Substitutions in a nanobody against VacJ

The target is the bacterial protein VacJ.

Target sequence: MSDYPRFTLNRGMVILRCKQPFADWLNANDPMPRNFTLAEINEEGNVFLIPSYDSPVDPVEIHQDAVKWVEKRWRMFFEHTLNDWLTDESLWPKNRTLKMFREWFVVEFNSMVWDMGNESLAVEDWDEFEEGDGLLH

Starting nanobody (VHH) sequence: QVQLQESGGGLVQPGGSLRLSCAASGFTFDLYPMSWVRQAPGEGREWVSTILGRSGSTYYADSVKGRFTIARDNVKNTLYLLMDSLKSDDTAVYYCARSAGAGRGAAYWGQGTQVTVSS

Predicted structure:
């Protein structure tokens, strides 16, 4: 019955698309080679919800703002994506730079996110062991 | 916590078939790429097949294309490997693996199930 969009989020949406240097690195370094094409690598990926225009810190309104927001955090995004594909950090490219990040990835941004779900959002904390076991490293 | 439990291995003649299962719990199963990896005695681990969570796209190592089929049942939280036309070279411990995230890197592993193809 209520299938019209009603609820937006105070978030924008970013997808980080891999470029050919990422595919070349993966196929050259994966100890269990799978020879994925770039299209196959980008077939599915992470969606990141980022602050919107009304954020008190680093507001994001347009694509240029989203690129800046991501690039300010480029080390985290680079490492997160590398870890998605090869968890052995010894195989990661050395001496990573913002210039390399720009060569390896494209930021895609959409500013309006509609929550069309019927149920309350549920969240999972991937850092759940930080406090509970005396400590995570 | 992530738990993966393989089953369905056994002894089979060349040309035979087996179905491996991997019961998964402790995570949202349908979001993650899942893989099969095998290890023969005295050898390194060899990637066999991957299935994506959302799209259901499948990928196979050249050594198993046309003989093996990966599948998942997102209602039962179970990953399958259907193995046909088995050869002695397929003898290995087979592991179920879950990705680290949306990418296809293996981060969590089961205990494995032994497949033996005897001539």
């Amino acid at each position: 019955m209520s299938d019209y969009p009603r609820f937006t989020l105070n978030r924008g949406m970013v997808i980080l698309r891999c470029k050919q240097p990422f595919a070349d690195w993966l196929n050259a370094n994966d100890p269990m080679p799978r020879n994925f094409t770039l299209a196959e690598i980008n077939e599915e990926g992470n969606v990141f919800l980022i602050p919107s225009y009304d954020s008190p810190v680093d507001p994001v309104e347009i694509h240029q703002d989203a690129v800046k927001w991501v690039e300010k955090r480029w080390r985290m995004f680079f490492e997160h994506t590398l870890n998605d594909w090869l968890t052995d950090e010894s195989l990661w490219p050395k001496n990573r730079t913002l210039k390399m990040f720009r060569e390896w990835f494209v930021v895609e941004f959409n500013s309006m996110v509609w929550d069309m779900g019927n149920e309350s959002l549920a969240v999972e904390d991937w850092d759940e062991f930080e406090e509970g076991d005396g400590l995570l490293h | 916590q992530v738990q993966l439990q393989e089953s369905g291995g056994g002894l089979v003649q060349p040309g035979g078939s087996l179905r491996l299962s991997c019961a998964a719990s402790g995570f949202t199963f349908d979001l993650y790429p899942m893989s099969w990896v095998r290890q023969a005695p005295g050898e390194g681990r060899e990637w066999v097949s991957t299935i994506l969570g959302r799209s259901g796209s499948t990928y196979y190592a050249d050594s198993v294309k046309g003989r093996f089929t990966i599948a998942r049942d997102n209602v039962k939280n179970t990953l399958y490997l259907l193995m046909d036309s088995l050869k002695s070279d397929d003898t290995a411990v087979y592991y179920c693996a879950r990705s680290a995230g949306a990418g296809r890197g293996a981060a969590y592993w089961g205990q494995g199930t032994q497949v033996t193809v005897s001539s």

The site on VacJ combines helix residues E40, N83, D84, W85, W126 and F129 with loop residues M32, R34, F36, E43, E44, G45, N46, T87 and D133. Numbering runs sequentially along each chain and follows no antibody scheme.

All structures, and all judgments of whether binding rises, falls or holds, are computed rather than measured. Each mutant is compared with its parent, the best design so far.

1. Q: Is R98I a substitution I would regret ordering?

A: Probably; predicted binding gets worse. In the parent, R98 of CDR3 only grazes the target's W126, and the isoleucine mutant cannot be placed reliably on VacJ. So faint a contact does not explain the loss, though an arginine at the base of CDR3 may help support the loop.

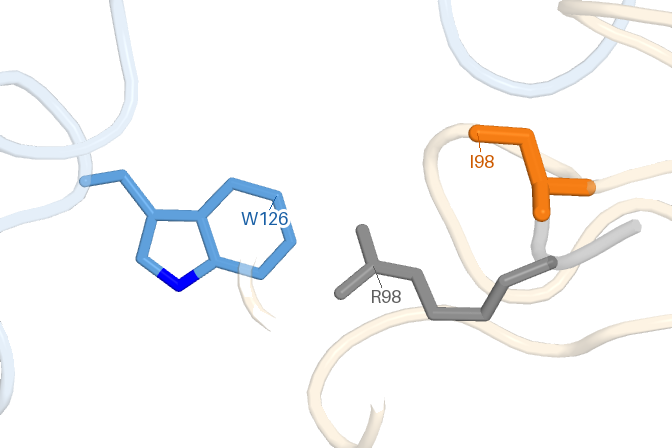
R98I beside target W126, with the old side chain gray, the new one orange and the target blue. Throughout, dashed lines are the polar contacts of just the one model drawn; the text counts only contacts that most of the models share.

2. Q: What is the expected binding outcome of Y32H?

A: Probably diminished binding. Y32 in CDR1 rests against the target's W126, whereas with histidine no dependable complex emerges. The smaller, more polar ring is likely a poorer partner for tryptophan.

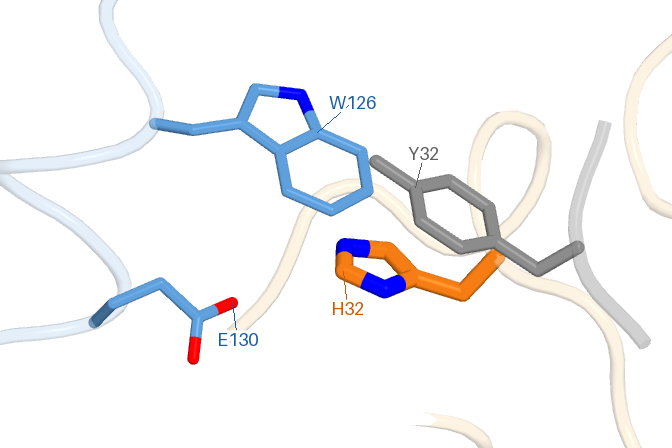
Y32H with target residues W126 and E130.

3. Q: How does S55H change binding?

A: It is predicted to erode binding. S55 in CDR2 lightly brushes the target's E44, and the mutant's binding mode is uncertain. An imidazole ring may be too bulky for a spot that accommodates serine.

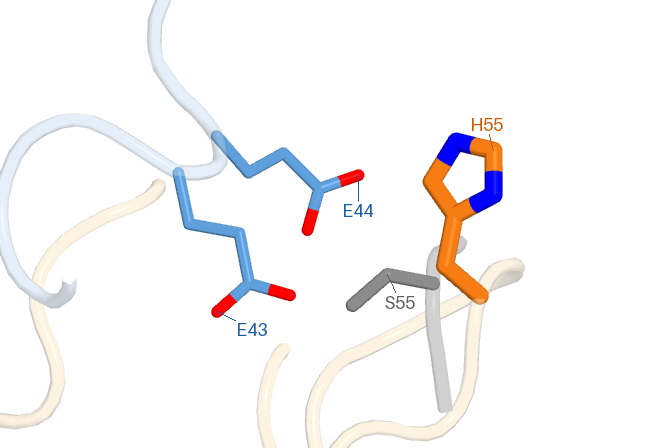
S55H laid onto the parent's pose, with target E43 and E44.

4. Q: Does the G103Y mutant bind VacJ more tightly than the parent?

A: No; modelled binding is weaker. The backbone of G103 in CDR3 hydrogen-bonds to the target's D84, but the tyrosine mutant finds no convincing fit. Glycine permits close approach and unusual backbone angles, either of which a large ring could prevent.

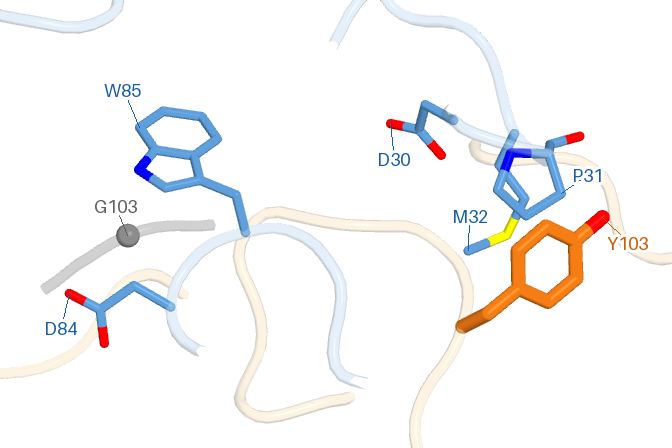
G103Y laid onto the parent's pose, with target residues including M32, D84 and W85.

5. Q: As far as binding goes, would I regret ordering G105R?

A: Probably; computed binding declines. G105 in CDR3 shares a backbone-to-backbone hydrogen bond with the target's D84, while the mutant's contacts cannot be assigned with confidence. That bond needs the two main chains close together, which plausibly leaves no room for arginine.

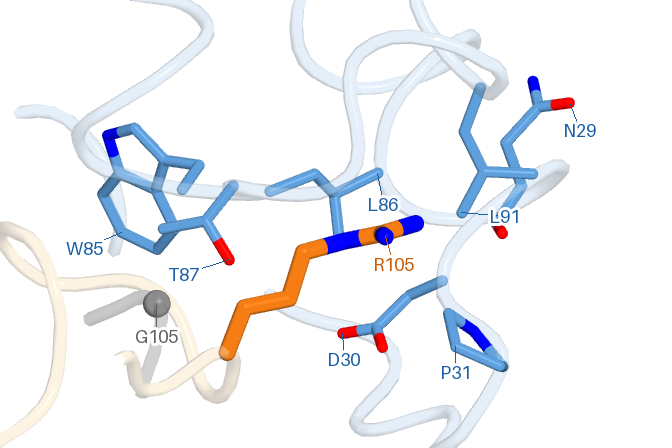
G105R laid onto the parent's pose, with target residues including P31, W85 and T87.

6. Q: What should G103D be expected to do to binding?

A: Probably weaken it. As with tyrosine, no trustworthy complex remains in which to look for the backbone bond to target D84. Aspartate might be repelled by that acidic residue, but losses with two such different side chains suggest a need for glycine itself.

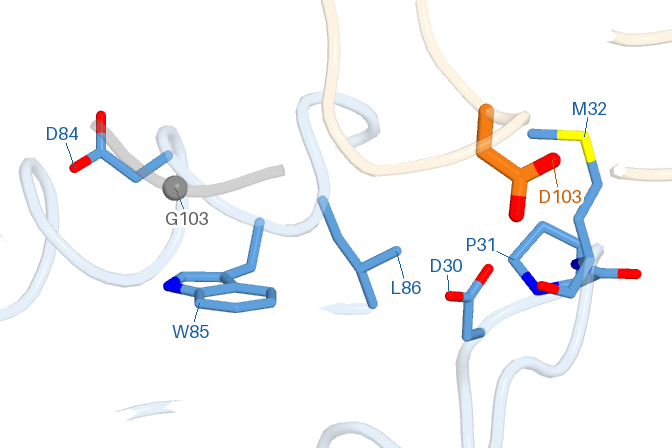
G103D laid onto the parent's pose, with target residues including D30, D84 and W85.

7. Q: Briefly, what does G101A do to binding?

A: It lowers predicted binding. G101 in CDR3 makes only marginal contact with the target's D84, and the alanine mutant has no well-defined placement. The contacts offer little explanation; perhaps even a methyl group disturbs the shape of this glycine-rich loop.

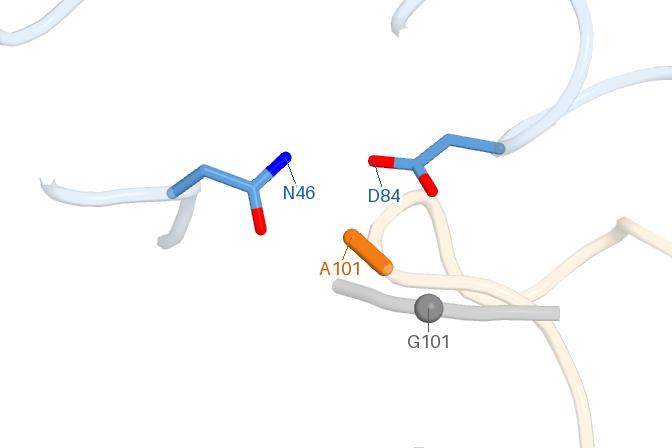
G101A laid onto the parent's pose, with target N46 and D84.

8. Q: Does R104W give a tighter binder than the parent?

A: Yes, it is predicted to bind far more tightly. R104 in CDR3 lies against the target's F36 and W85 and hydrogen-bonds to R34 and to the backbones of E40 and D84. Tryptophan keeps the packing and the D84 bond but gives up the bonds to R34 and E40. Its broad, uncharged ring probably suits the two aromatic neighbours better than arginine does. Elsewhere, binder L52 now meets target E43, and the S55 backbone bonds to E44, while binder Y59 leaves F36 and G103 loses its bond to D84. R104W is carried forward.

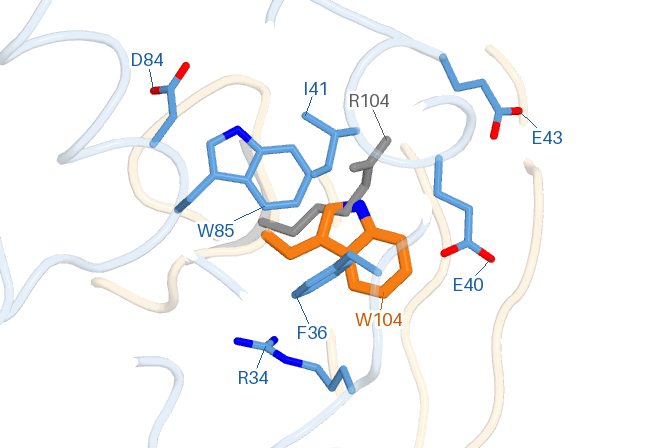
R104W with target residues including R34, F36, E40, D84 and W85.

9. Q: Is R54S an order I would come to regret?

A: No, it improves predicted binding. R54 in CDR2 hardly engages the target's E44 despite their opposite charges, whereas serine hydrogen-bonds to it. Binder S55 also gains a hydrogen bond to target E43, and binder A102 settles against N46. The short side chain may let the loop sit closer to the glutamates. R54S joins R104W in the parent.

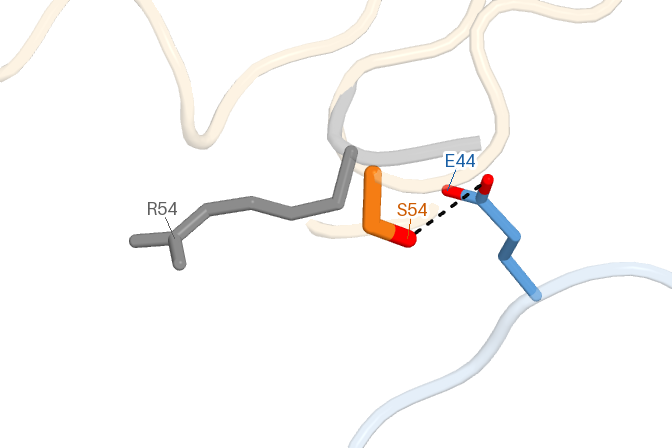
R54S with target E44.

10. Q: What binding outcome is expected from G56H?

A: Probably unchanged binding. Glycine and histidine alike only skim the target's E44, so this CDR2 position seems to have room to spare. Packing of binder S55 against target E44, and of binder A102 against N46, is lost at no evident cost. The parent keeps G56.

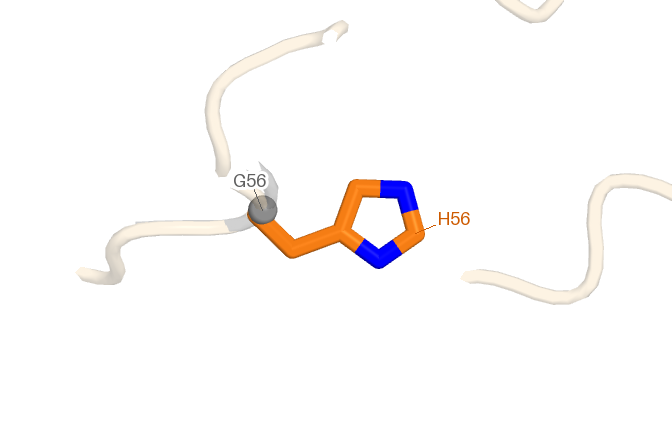
G56H, with no target residue near enough to be drawn.

11. Q: In short, how does Y108K affect binding?

A: It leaves predicted binding about as it is. Neither tyrosine nor lysine at this CDR3 position keeps up a contact with VacJ, which probably explains why so different a side chain matters so little. The substitution is not retained.

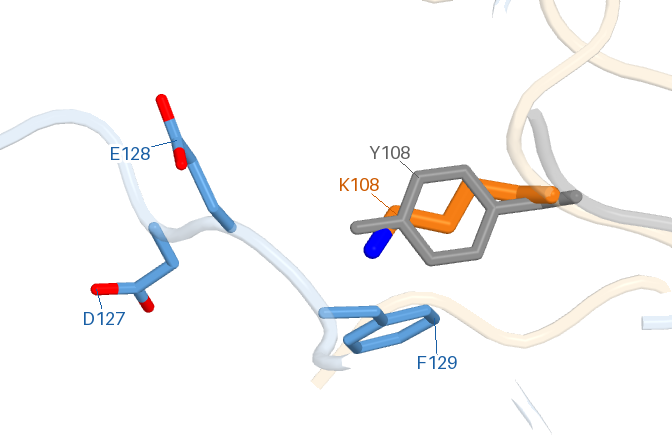
Y108K with target D127, E128 and F129.

12. Q: Does the S55D mutant hold VacJ more tightly than the parent does?

A: No; computed binding is far weaker. In this parent, S55 hydrogen-bonds to the target's E43 and E44 and also nestles against E44. With aspartate, no reliable bound arrangement is found. A carboxylate beside two glutamates is likely repelled, and the earlier loss with histidine suggests that serine's small size matters too.

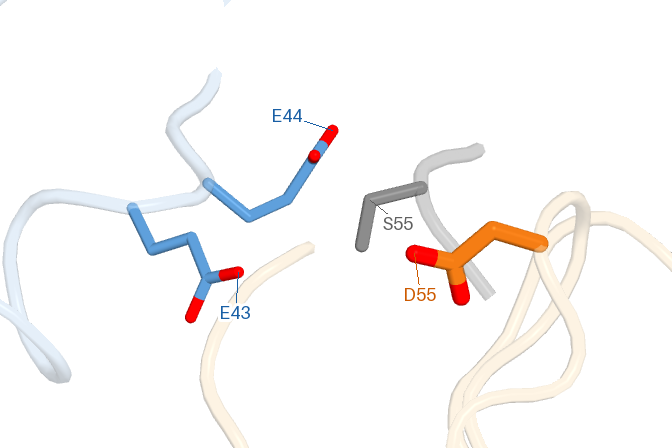
S55D with target E43 and E44.

13. Q: Would I be sorry to have ordered W104K?

A: Probably; predicted binding gets much worse. Lysine still lies against the target's F36 and W85 and recovers arginine's bonds to R34 and the E40 backbone, but it loses the backbone bond with D84. Binder S55 also loses its hold on target E44, although binder W47 and Y59 gain contact with F36. Both flexible, positive side chains fare far worse here than tryptophan, which points to aromatic packing being worth more than their extra hydrogen bonds. W104 stays.

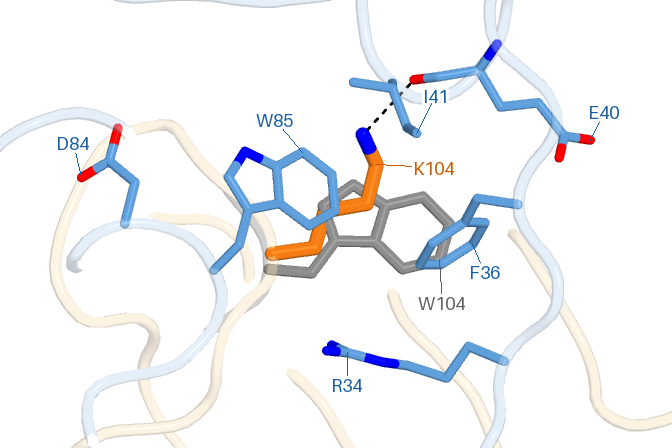
W104K with target residues including R34, F36, E40, D84 and W85.

14. Q: What is the expected effect of S54Y on binding?

A: Probably reduced binding. Serine's hydrogen bond to the target's E44 gives way to a glancing contact, and binder A102 comes away from target N46. Tyrosine has a hydroxyl too, but presumably holds it too far out. Like arginine before it, it appears too long for this position, and the parent keeps S54.

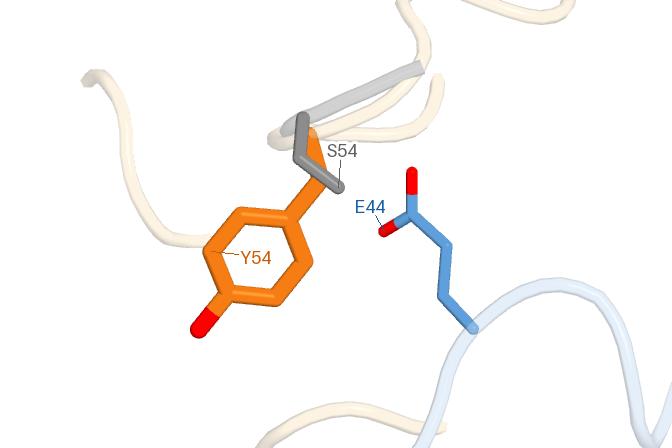
S54Y with target E44.

15. Q: Put briefly, how does G53A change binding?

A: It boosts modelled binding. G53 in CDR2 scarcely reaches the target's E44, whereas A53 hydrogen-bonds to it through its backbone, although binder S55 stops packing against that glutamate. A methyl group cannot form this bond itself, so it probably helps by steadying the loop in a suitable shape. G53A is carried forward.

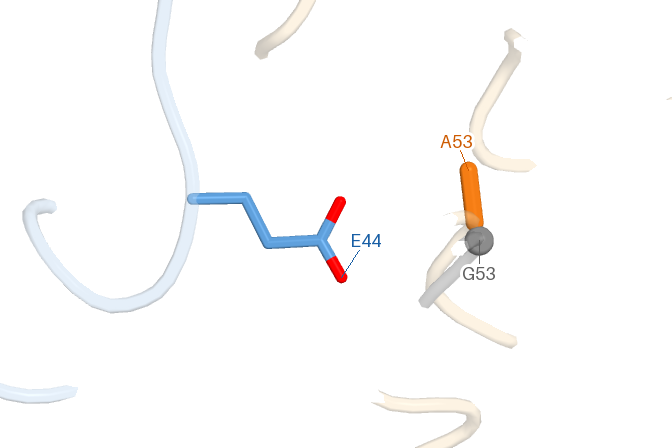
G53A with target E44.

The best design overall is G53A/R54S/R104W. It is predicted to bind far better than the starting nanobody, and its interface is modelled with confidence.

Final sequence: QVQLQESGGGLVQPGGSLRLSCAASGFTFDLYPMSWVRQAPGEGREWVSTILASSGSTYYADSVKGRFTIARDNVKNTLYLLMDSLKSDDTAVYYCARSAGAGWGAAYWGQGTQVTVSS

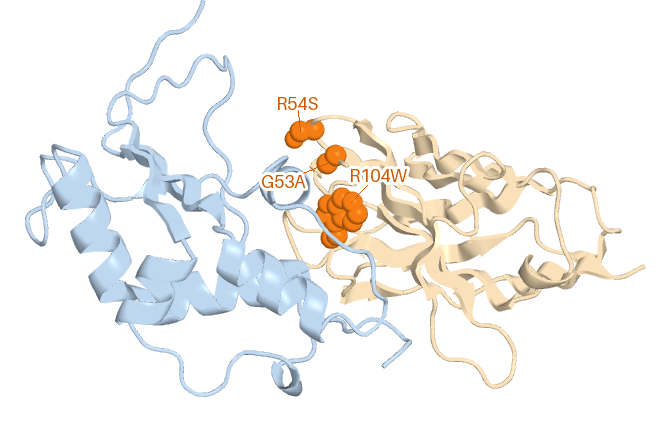
The final complex, with VacJ pale blue, the nanobody pale orange and the side chains that differ from the start as orange spheres.

In CDR3, the predictions favor tryptophan at binder position 104, set against the target's F36 and W85. They also favor glycine at 101, 103 and 105, in a loop where the backbones of W104 and G105 bond to target D84 and A102 rests on target G45 and N46.

In CDR2, they favor small, uncharged residues facing the target's E43 and E44: alanine at 53 and serine at 54 and 55. Binder L52 adds packing there, while S57 and Y59 hydrogen-bond to E43. In CDR1, tyrosine is preferred to histidine at 32, against target W126. Framework residues V37, R45 and W109 cover target M32, and W47 meets target R34, though none of these is varied.

Binder positions 56 and 108 tolerate the substitutions tried. The predictions argue against a flexible positive side chain at 104, long side chains at 54, an acid or a bulky ring at 55, isoleucine in place of R98, and replacement of the CDR3 glycines.